Interviewer: The target is an immunity 53 family protein from Paenibacillus, possibly one domain of it: MLSLQNNVSKKEVDTLDTLKWLQTWYEQNCNGDWEHSNGVKIETVDNPGWYVEINLVETKLEYKCFDLKEIEKDEQNWYYCKVEDGVFHGAGGAGNLEEILICFKQWATEE

The starting binder is this nanobody, numbered sequentially along the chain: QVQLQESGGGLVQPGGSLRLSCAASGTTYGLDRAGWYRQAPGKERELVASIYLDLMTLYAESVEGRFTISRDNVKNTLYLQMNSLKPEDTAMYYCRDRRTFSWGQGTQVTVSS

Structure prediction before any mutation:
Amino acid sequence: MLSLQNNVSKKEVDTLDTLKWLQTWYEQNCNGDWEHSNGVKIETVDNPGWYVEINLVETKLEYKCFDLKEIEKDEQNWYYCKVEDGVFHGAGGAGNLEEILICFKQWATEE
Amino acid sequence: QVQLQESGGGLVQPGGSLRLSCAASGTTYGLDRAGWYRQAPGKERELVASIYLDLMTLYAESVEGRFTISRDNVKNTLYLQMNSLKPEDTAMYYCRDRRTFSWGQGTQVTVSS
């Protein structure tokens, strides 16, 4: 039950760990200055949906290339992610906040 | 049932401009998640630009800085302003409602000297 259980649950484990990862990423970028103008914004949108902005200026991610991501499964299951002008932007349906945050984590941690 | 009608295509010289329009009927949400796609002969249909409310616009790298997507909620109309047109922009342009995955019939844009 060793590796198969871990492999099958990888998406579930990534989901559970993504919020902790984001908190750590934010904390590591706080230096007494960056966090006064930068940070993470997660909002609900009356559409319904989620909108996410994550400031990348003066982080290790500022100039990292991001391939536009567009996922459209159906009317309620969709999300888009892009990086523009030093900001990660995510938008998605009401049930798709986790996918937006996982998209950010995966991009931020890939070599 | 959402119905989409594109207009504004035509023949234009390189460096010229066109404005495409897409009128939507059969919906009350006003193309709030929608986009423009294009297909050149022998090519796959590709995203040109898309818009989500007033929160996010997306552009293909090849058109960024030259094309602008916008919408008018009152008229239920999606627009594509195309400036500095190049022969490579020649294609059939389609409006797409991204909520329902509906397509318009297309409008031809031809850029040639």

Designer: All structures here are modeled, so every effect on binding is a prediction rather than a measurement.

Interviewer: The first design combines R33K, L58V and R96H. The binder's Arg33 and Arg96 form salt bridges with target Glu72, while its Leu58 rests against target Leu68, Glu70, Tyr80 and Lys82. What happens?

Designer: Predicted affinity falls sharply, and no reliable binding mode emerges. Shorter side chains may lose both charge pairing and packing, but their effects can't be separated. The starting nanobody remains the template, meaning the best design so far.

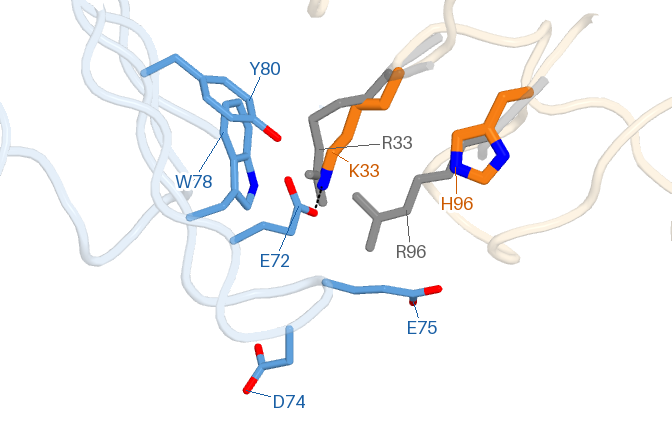
Binder mutations R33K and R96H near target Glu72, Trp78 and Tyr80, with old side chains gray, new ones orange and target residues blue. These views use one predicted model apiece and draw its polar contacts as dashes; the discussion ignores those that don't recur across predictions.

Interviewer: What about R33W, M56S and T57D? Besides its salt bridge, binder Arg33 lies against target Trp78 and Tyr80. Binder Met56 covers target Tyr80, Lys82 and His89 through Ala91, and binder Thr57's backbone hydrogen-bonds to that lysine.

Designer: Together they are computed to be highly unfavorable, leaving the nanobody's placement uncertain. Losing the arginine's charge and the methionine's nonpolar reach could each contribute.

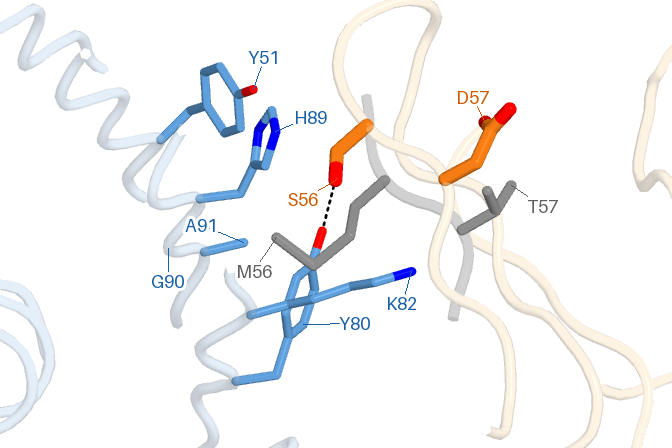
Binder mutations M56S and T57D near target Tyr80, Lys82 and His89.

Interviewer: And R33L alone? That CDR1 arginine hydrogen-bonds to the target's Glu75 backbone as well as meeting its Glu72, Trp78 and Tyr80.

Designer: Predicted affinity decreases. Leucine only grazes target Asn47, the nanobody shifts, and binder Asp32 and Tyr52 lose their contacts with that asparagine. Arginine probably fits because it can lie along aromatic rings while delivering charge to an acid.

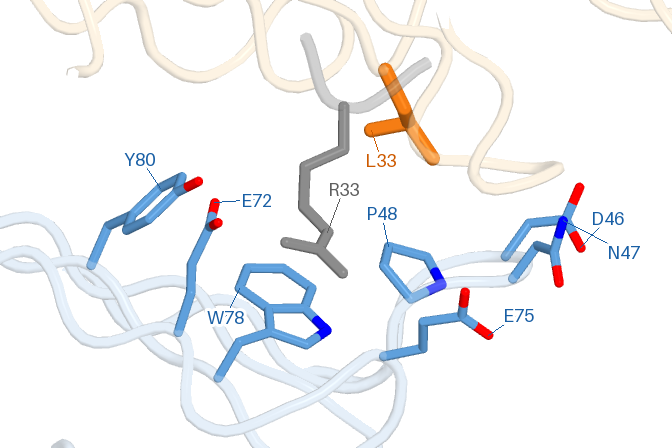
Binder mutation R33L with target Asn47, Glu72, Trp78 and Tyr80.

Interviewer: In CDR2, binder Leu55 sits against target Val45 and Tyr51, and its backbone hydrogen-bonds to the tyrosine. How does L55E fare?

Designer: It is predicted to weaken binding greatly. There is no dependable structure to inspect, but placing a carboxylate against a largely nonpolar patch likely carries a high cost in shed water.

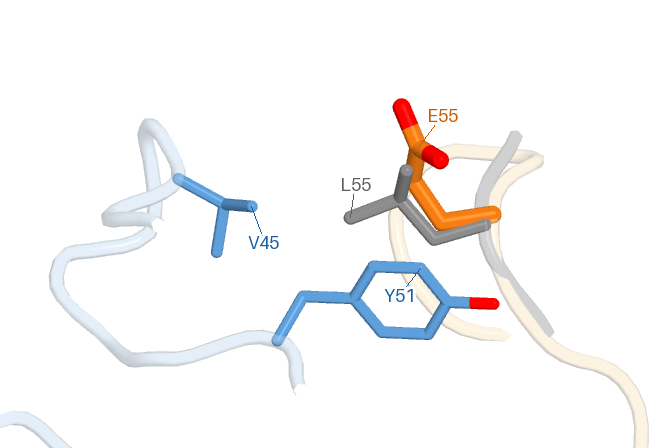
Binder mutation L55E beside target Val45 and Tyr51.

Interviewer: In CDR3, binder Phe101 touches target Asp74. What does F101L do?

Designer: Predicted affinity is about the same, so the template stays. Leucine contacts target Asp74 and Glu75, suggesting that an aromatic ring isn't required here.

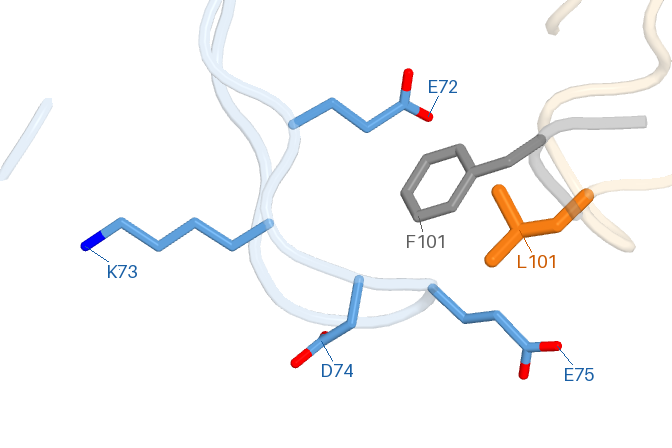
Binder mutation F101L beside target Asp74 and Glu75.

Interviewer: R96A replaces the other binder arginine from the first design, also paired with target Glu72. What follows?

Designer: The mutation is computed to be roughly neutral and isn't kept. Alanine makes no lasting target contact. Binder Arg33 and Arg98 also pair with that glutamate, which may make this salt bridge redundant.

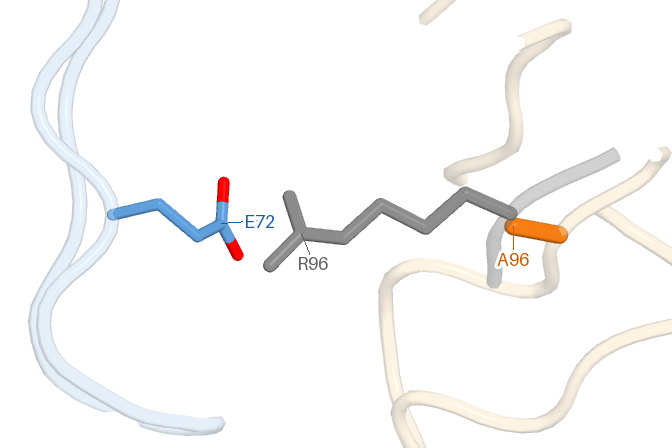
Binder mutation R96A near target Glu72.

Interviewer: Binder Tyr52 in CDR2 nestles against target Asn47, Trp78 and Ala91. What about Y52A?

Designer: Predicted affinity falls. Alanine touches target Trp78 and Tyr80, and some neighbors gain contacts, but hydrogen bonds disappear between binder Arg33 and target Tyr80, and between binder Leu55 and target Tyr51. The ring probably fills space and positions the surrounding residues.

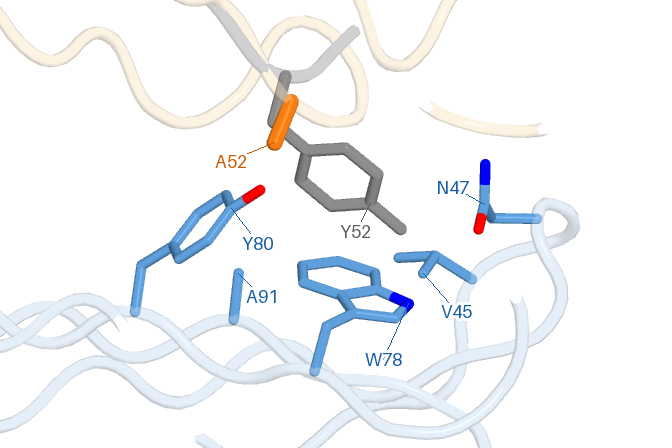
Binder mutation Y52A among target Asn47, Trp78, Tyr80 and Ala91.

Interviewer: Back at the binder phenylalanine touching target Asp74, how does F101W do?

Designer: Predicted affinity rises, and this design becomes the template. Tryptophan spreads across target Glu72, Lys73, Asp74 and Glu75. Its broader ring likely helps by covering more of the end of this strand, since even charged residues offer carbon atoms to lean on.

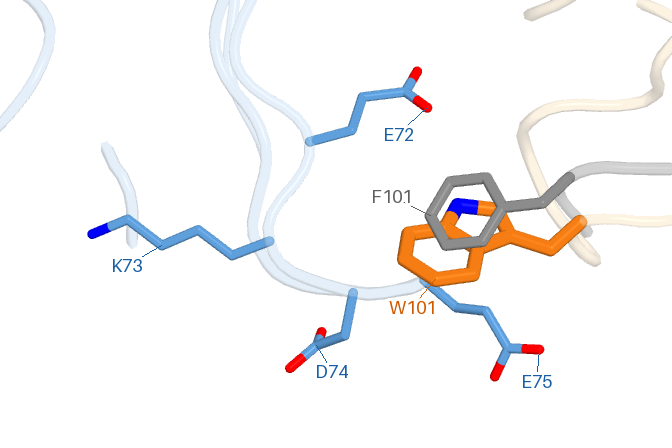
Binder mutation F101W along target Glu72 through Glu75.

Interviewer: W101N then puts a small polar side chain in place of the tryptophan spanning that stretch. What is the result?

Designer: A large decrease in predicted affinity. Asparagine only brushes target Glu75, and farther away binder Met56 loses target Gly90 and Ala91. An amide this short and polar probably can't supply the packing that phenylalanine, leucine or tryptophan provides.

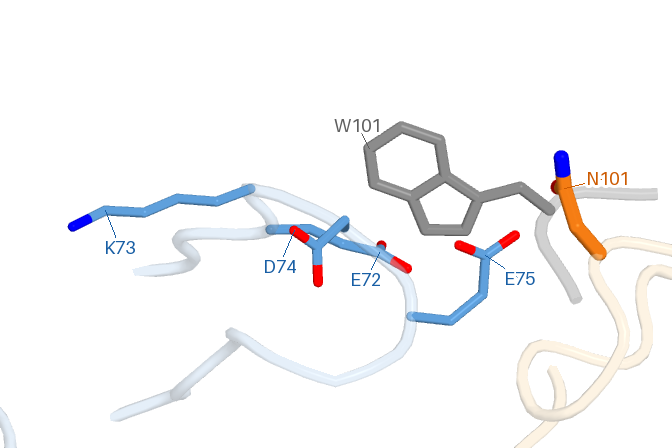
Binder mutation W101N along target Glu72 through Glu75.

Interviewer: Next door, binder Thr100 makes only glancing contact with target Glu75. What does T100L bring?

Designer: It is computed to be strongly unfavorable, with no trustworthy arrangement of the complex. The contacts don't explain this, though threonine might support the shape of CDR3.

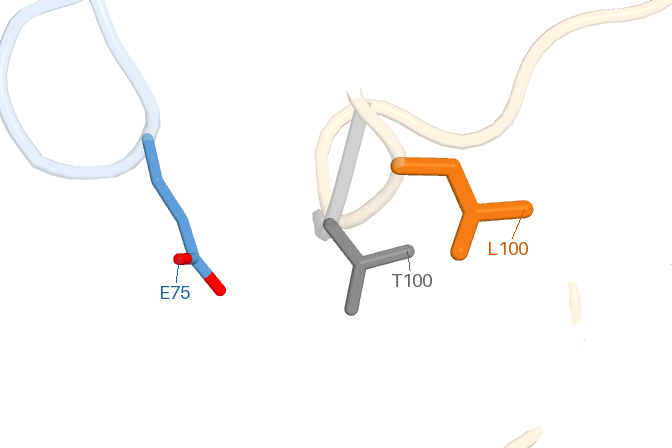
Binder mutation T100L near target Glu75.

Interviewer: Binder Arg98 in CDR3 forms salt bridges with target Glu70 and Glu72 and hydrogen-bonds to target Tyr80. What happens with R98N?

Designer: It is predicted to strengthen binding, and joins Trp101 in the template. Asparagine simply rests against target Glu72. Target Glu70 trades its hydrogen bond with binder Ser50 for one with the binder's framework Tyr37, and binder Met56 gains target Tyr51 and Cys81. The smaller residue may let the surfaces settle together, outweighing the lost salt bridges.

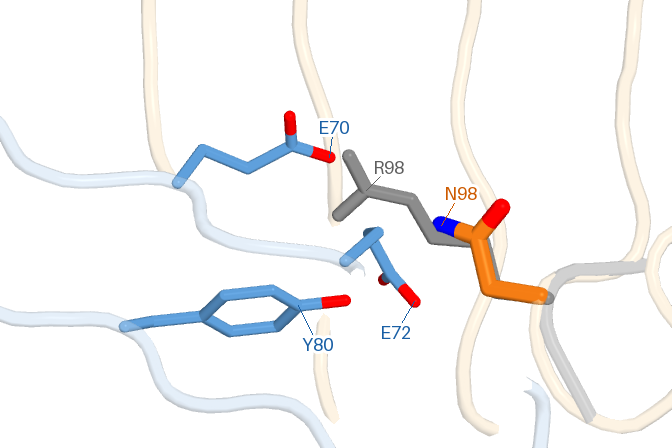
Binder mutation R98N with target Glu70, Glu72 and Tyr80.

Interviewer: L55I changes the branching of the binder leucine facing target Val45 and Tyr51. Does that matter?

Designer: Predicted affinity hardly moves, and the template keeps leucine. Isoleucine reaches the same target residues, presumably because its size and nonpolar character are so similar.

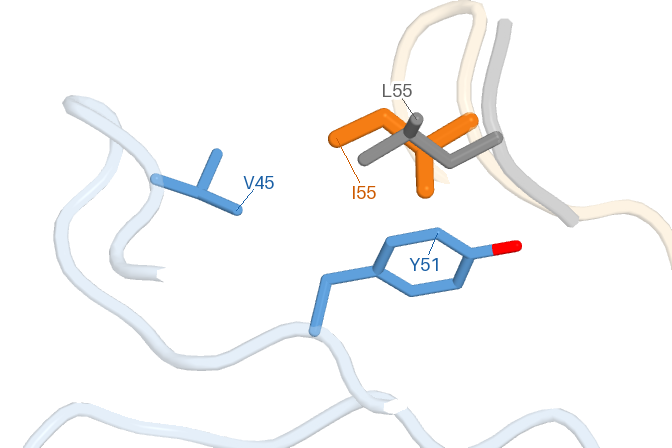
Binder mutation L55I beside target Val45 and Tyr51.

Interviewer: Now take S50D, L55P and L58I in CDR2. Binder Ser50 skims target Glu70, binder Leu55 meets target Val45 and Tyr51, and binder Leu58 meets target Leu68, Glu70, Tyr80 and Lys82.

Designer: Predicted affinity decreases steeply, and the binding geometry is unresolved. Aspartate could repel the glutamate, proline could distort the loop, and isoleucine could fit differently. None is isolated as the cause.

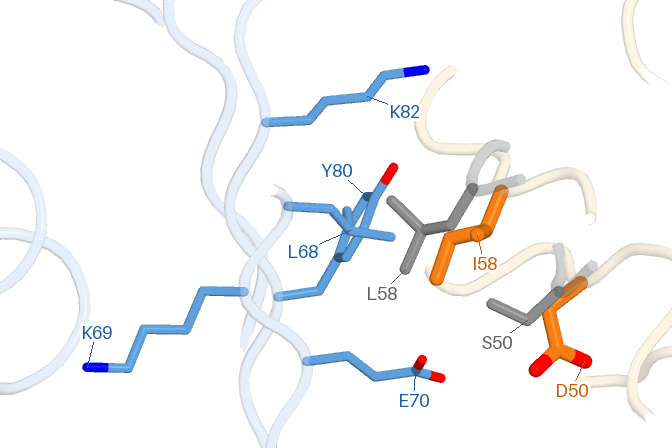
Binder mutations L58I and S50D near target Leu68, Glu70, Tyr80 and Lys82.

Interviewer: What about L55F, putting a ring where the binder's leucine meets target Val45 and Tyr51?

Designer: That is predicted to weaken binding substantially. Phenylalanine still touches both and makes a backbone hydrogen bond to the tyrosine, while binder Asn98 loses contact with target Glu72. These changes hardly explain so large an effect, but the ring may be too bulky for the site.

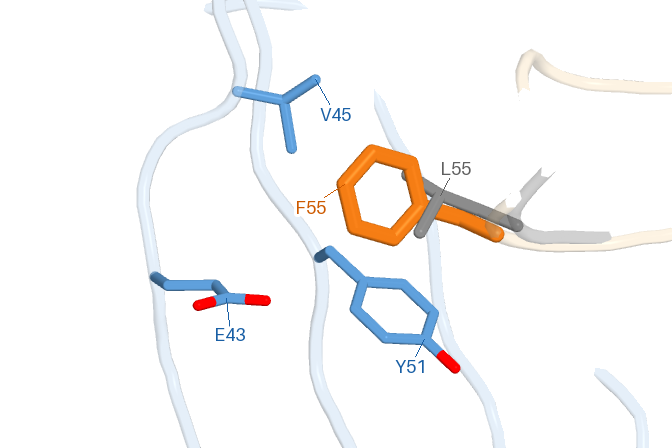
Binder mutation L55F with target Glu43, Val45 and Tyr51.

Interviewer: Binder Tyr29 in CDR1 has no persistent contact with the target. How does Y29S turn out?

Designer: Predicted affinity is essentially unchanged, and so the template stands. Serine doesn't engage the target either, which is probably why the swap matters little.

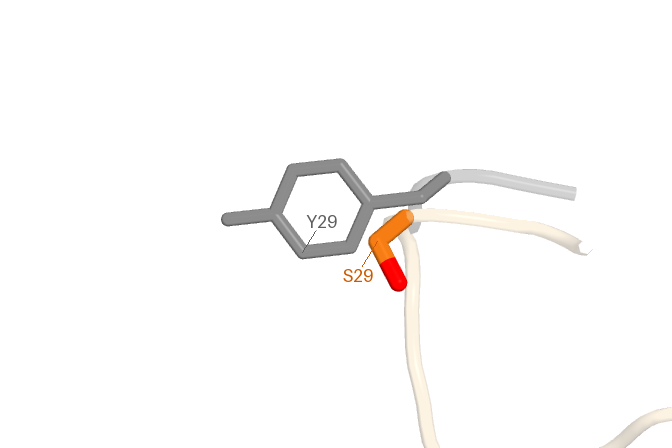
Binder mutation Y29S, with no target residue close enough to draw.

Interviewer: Suppose Y29S comes with S50A and W101M. Binder Ser50 lightly touches target Glu70, while binder Trp101 covers target Glu72 through Glu75 and hydrogen-bonds to the first of them.

Designer: Predicted affinity increases, and all three mutations enter the template. In the binder, Ser29 stays unengaged, Ala50 grazes target Tyr80, and Met101 touches only target Asp74. Binder Asn98 gains hydrogen bonds to target Glu72 and Tyr80, while binder Arg33 loses its bond to that tyrosine. This rearranged network may account for the gain. Y29S is neutral alone, which points toward the other mutations or the combination, but none can take sole credit.

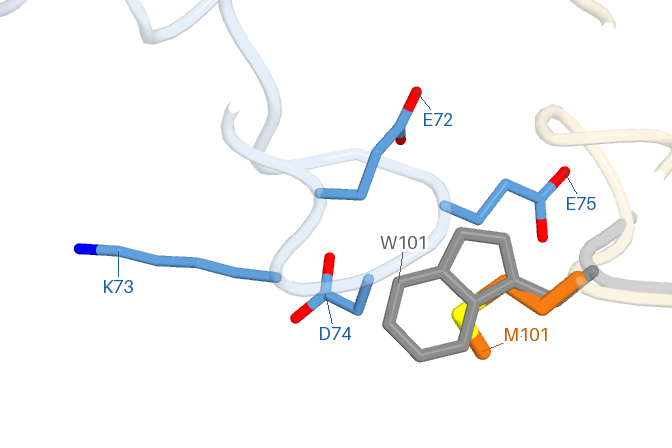
Binder mutation W101M along target Glu72 through Glu75.

Interviewer: Binder Arg33 still pairs with target Glu72, bonds to the target's Glu75 backbone and lies against its Trp78 and Tyr80. What does R33I do?

Designer: Predicted affinity falls a long way, and the nanobody can't be placed with confidence. Like leucine, isoleucine lacks the length, charge and hydrogen-bond donors that this site appears to need.

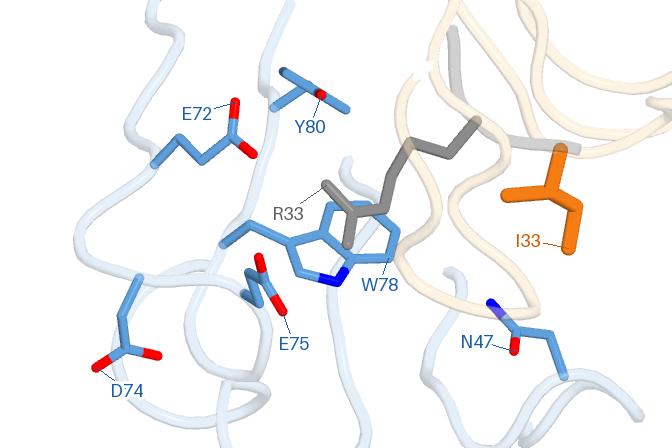
Binder mutation R33I with target Glu72, Glu75, Trp78 and Tyr80.

Interviewer: And T57W, where the binder's threonine hydrogen-bonds through its backbone to target Lys82?

Designer: The computed effect is negligible, so threonine stays. Tryptophan preserves the bond, likely because a backbone interaction depends little on the side chain.

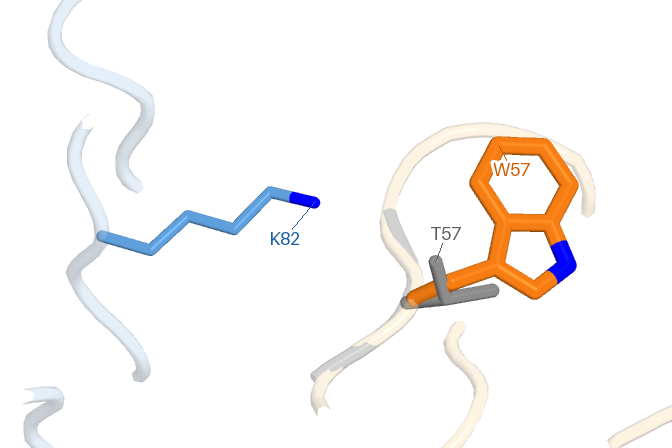
Binder mutation T57W beside target Lys82.

Interviewer: Which design is best overall?

Designer: The one carrying Y29S, S50A, R98N and F101M relative to the start. Its predicted affinity is far higher, and its interface is modeled with confidence. Its sequence is: QVQLQESGGGLVQPGGSLRLSCAASGTTSGLDRAGWYRQAPGKERELVAAIYLDLMTLYAESVEGRFTISRDNVKNTLYLQMNSLKPEDTAMYYCRDNRTMSWGQGTQVTVSS

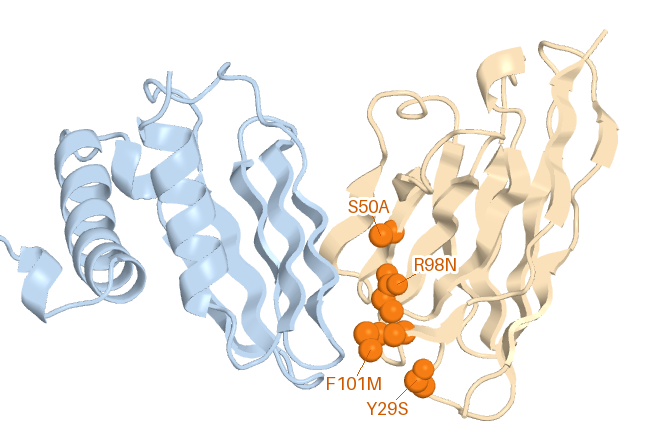
The final complex, with the target pale blue, the binder pale orange and side chains that differ from the start as orange spheres.

Interviewer: So what does this target want from a binder?

Designer: The predictions favor arginine at binder position 33, reaching target Glu72 across the target's Trp78 and Tyr80. In the binder's CDR2, they favor Tyr52's ring against that aromatic surface, and leucine or isoleucine at 55 against target Val45 and Tyr51. Binder Met56 and Leu58 add nonpolar packing around target Tyr80 and Lys82, although they change only in combinations, so their individual worth is uncertain.

In the binder's CDR3, the predictions prefer asparagine to arginine at 98, threonine to leucine at 100, and a sizable hydrophobic residue at 101 beside target Asp74. Tryptophan does well there, and methionine appears in the best design alongside binder Ser29 and Ala50. Binder positions 29, 57 and 96 each tolerate the single mutation tried.

The predictions argue against aliphatic replacements at 33, alanine at 52, glutamate or phenylalanine at 55, and a small polar residue at 101. Nor do they reward every salt bridge to this acidic strand: a well-placed arginine, supported by neutral hydrogen bonds and close packing, seems to matter more than total positive charge.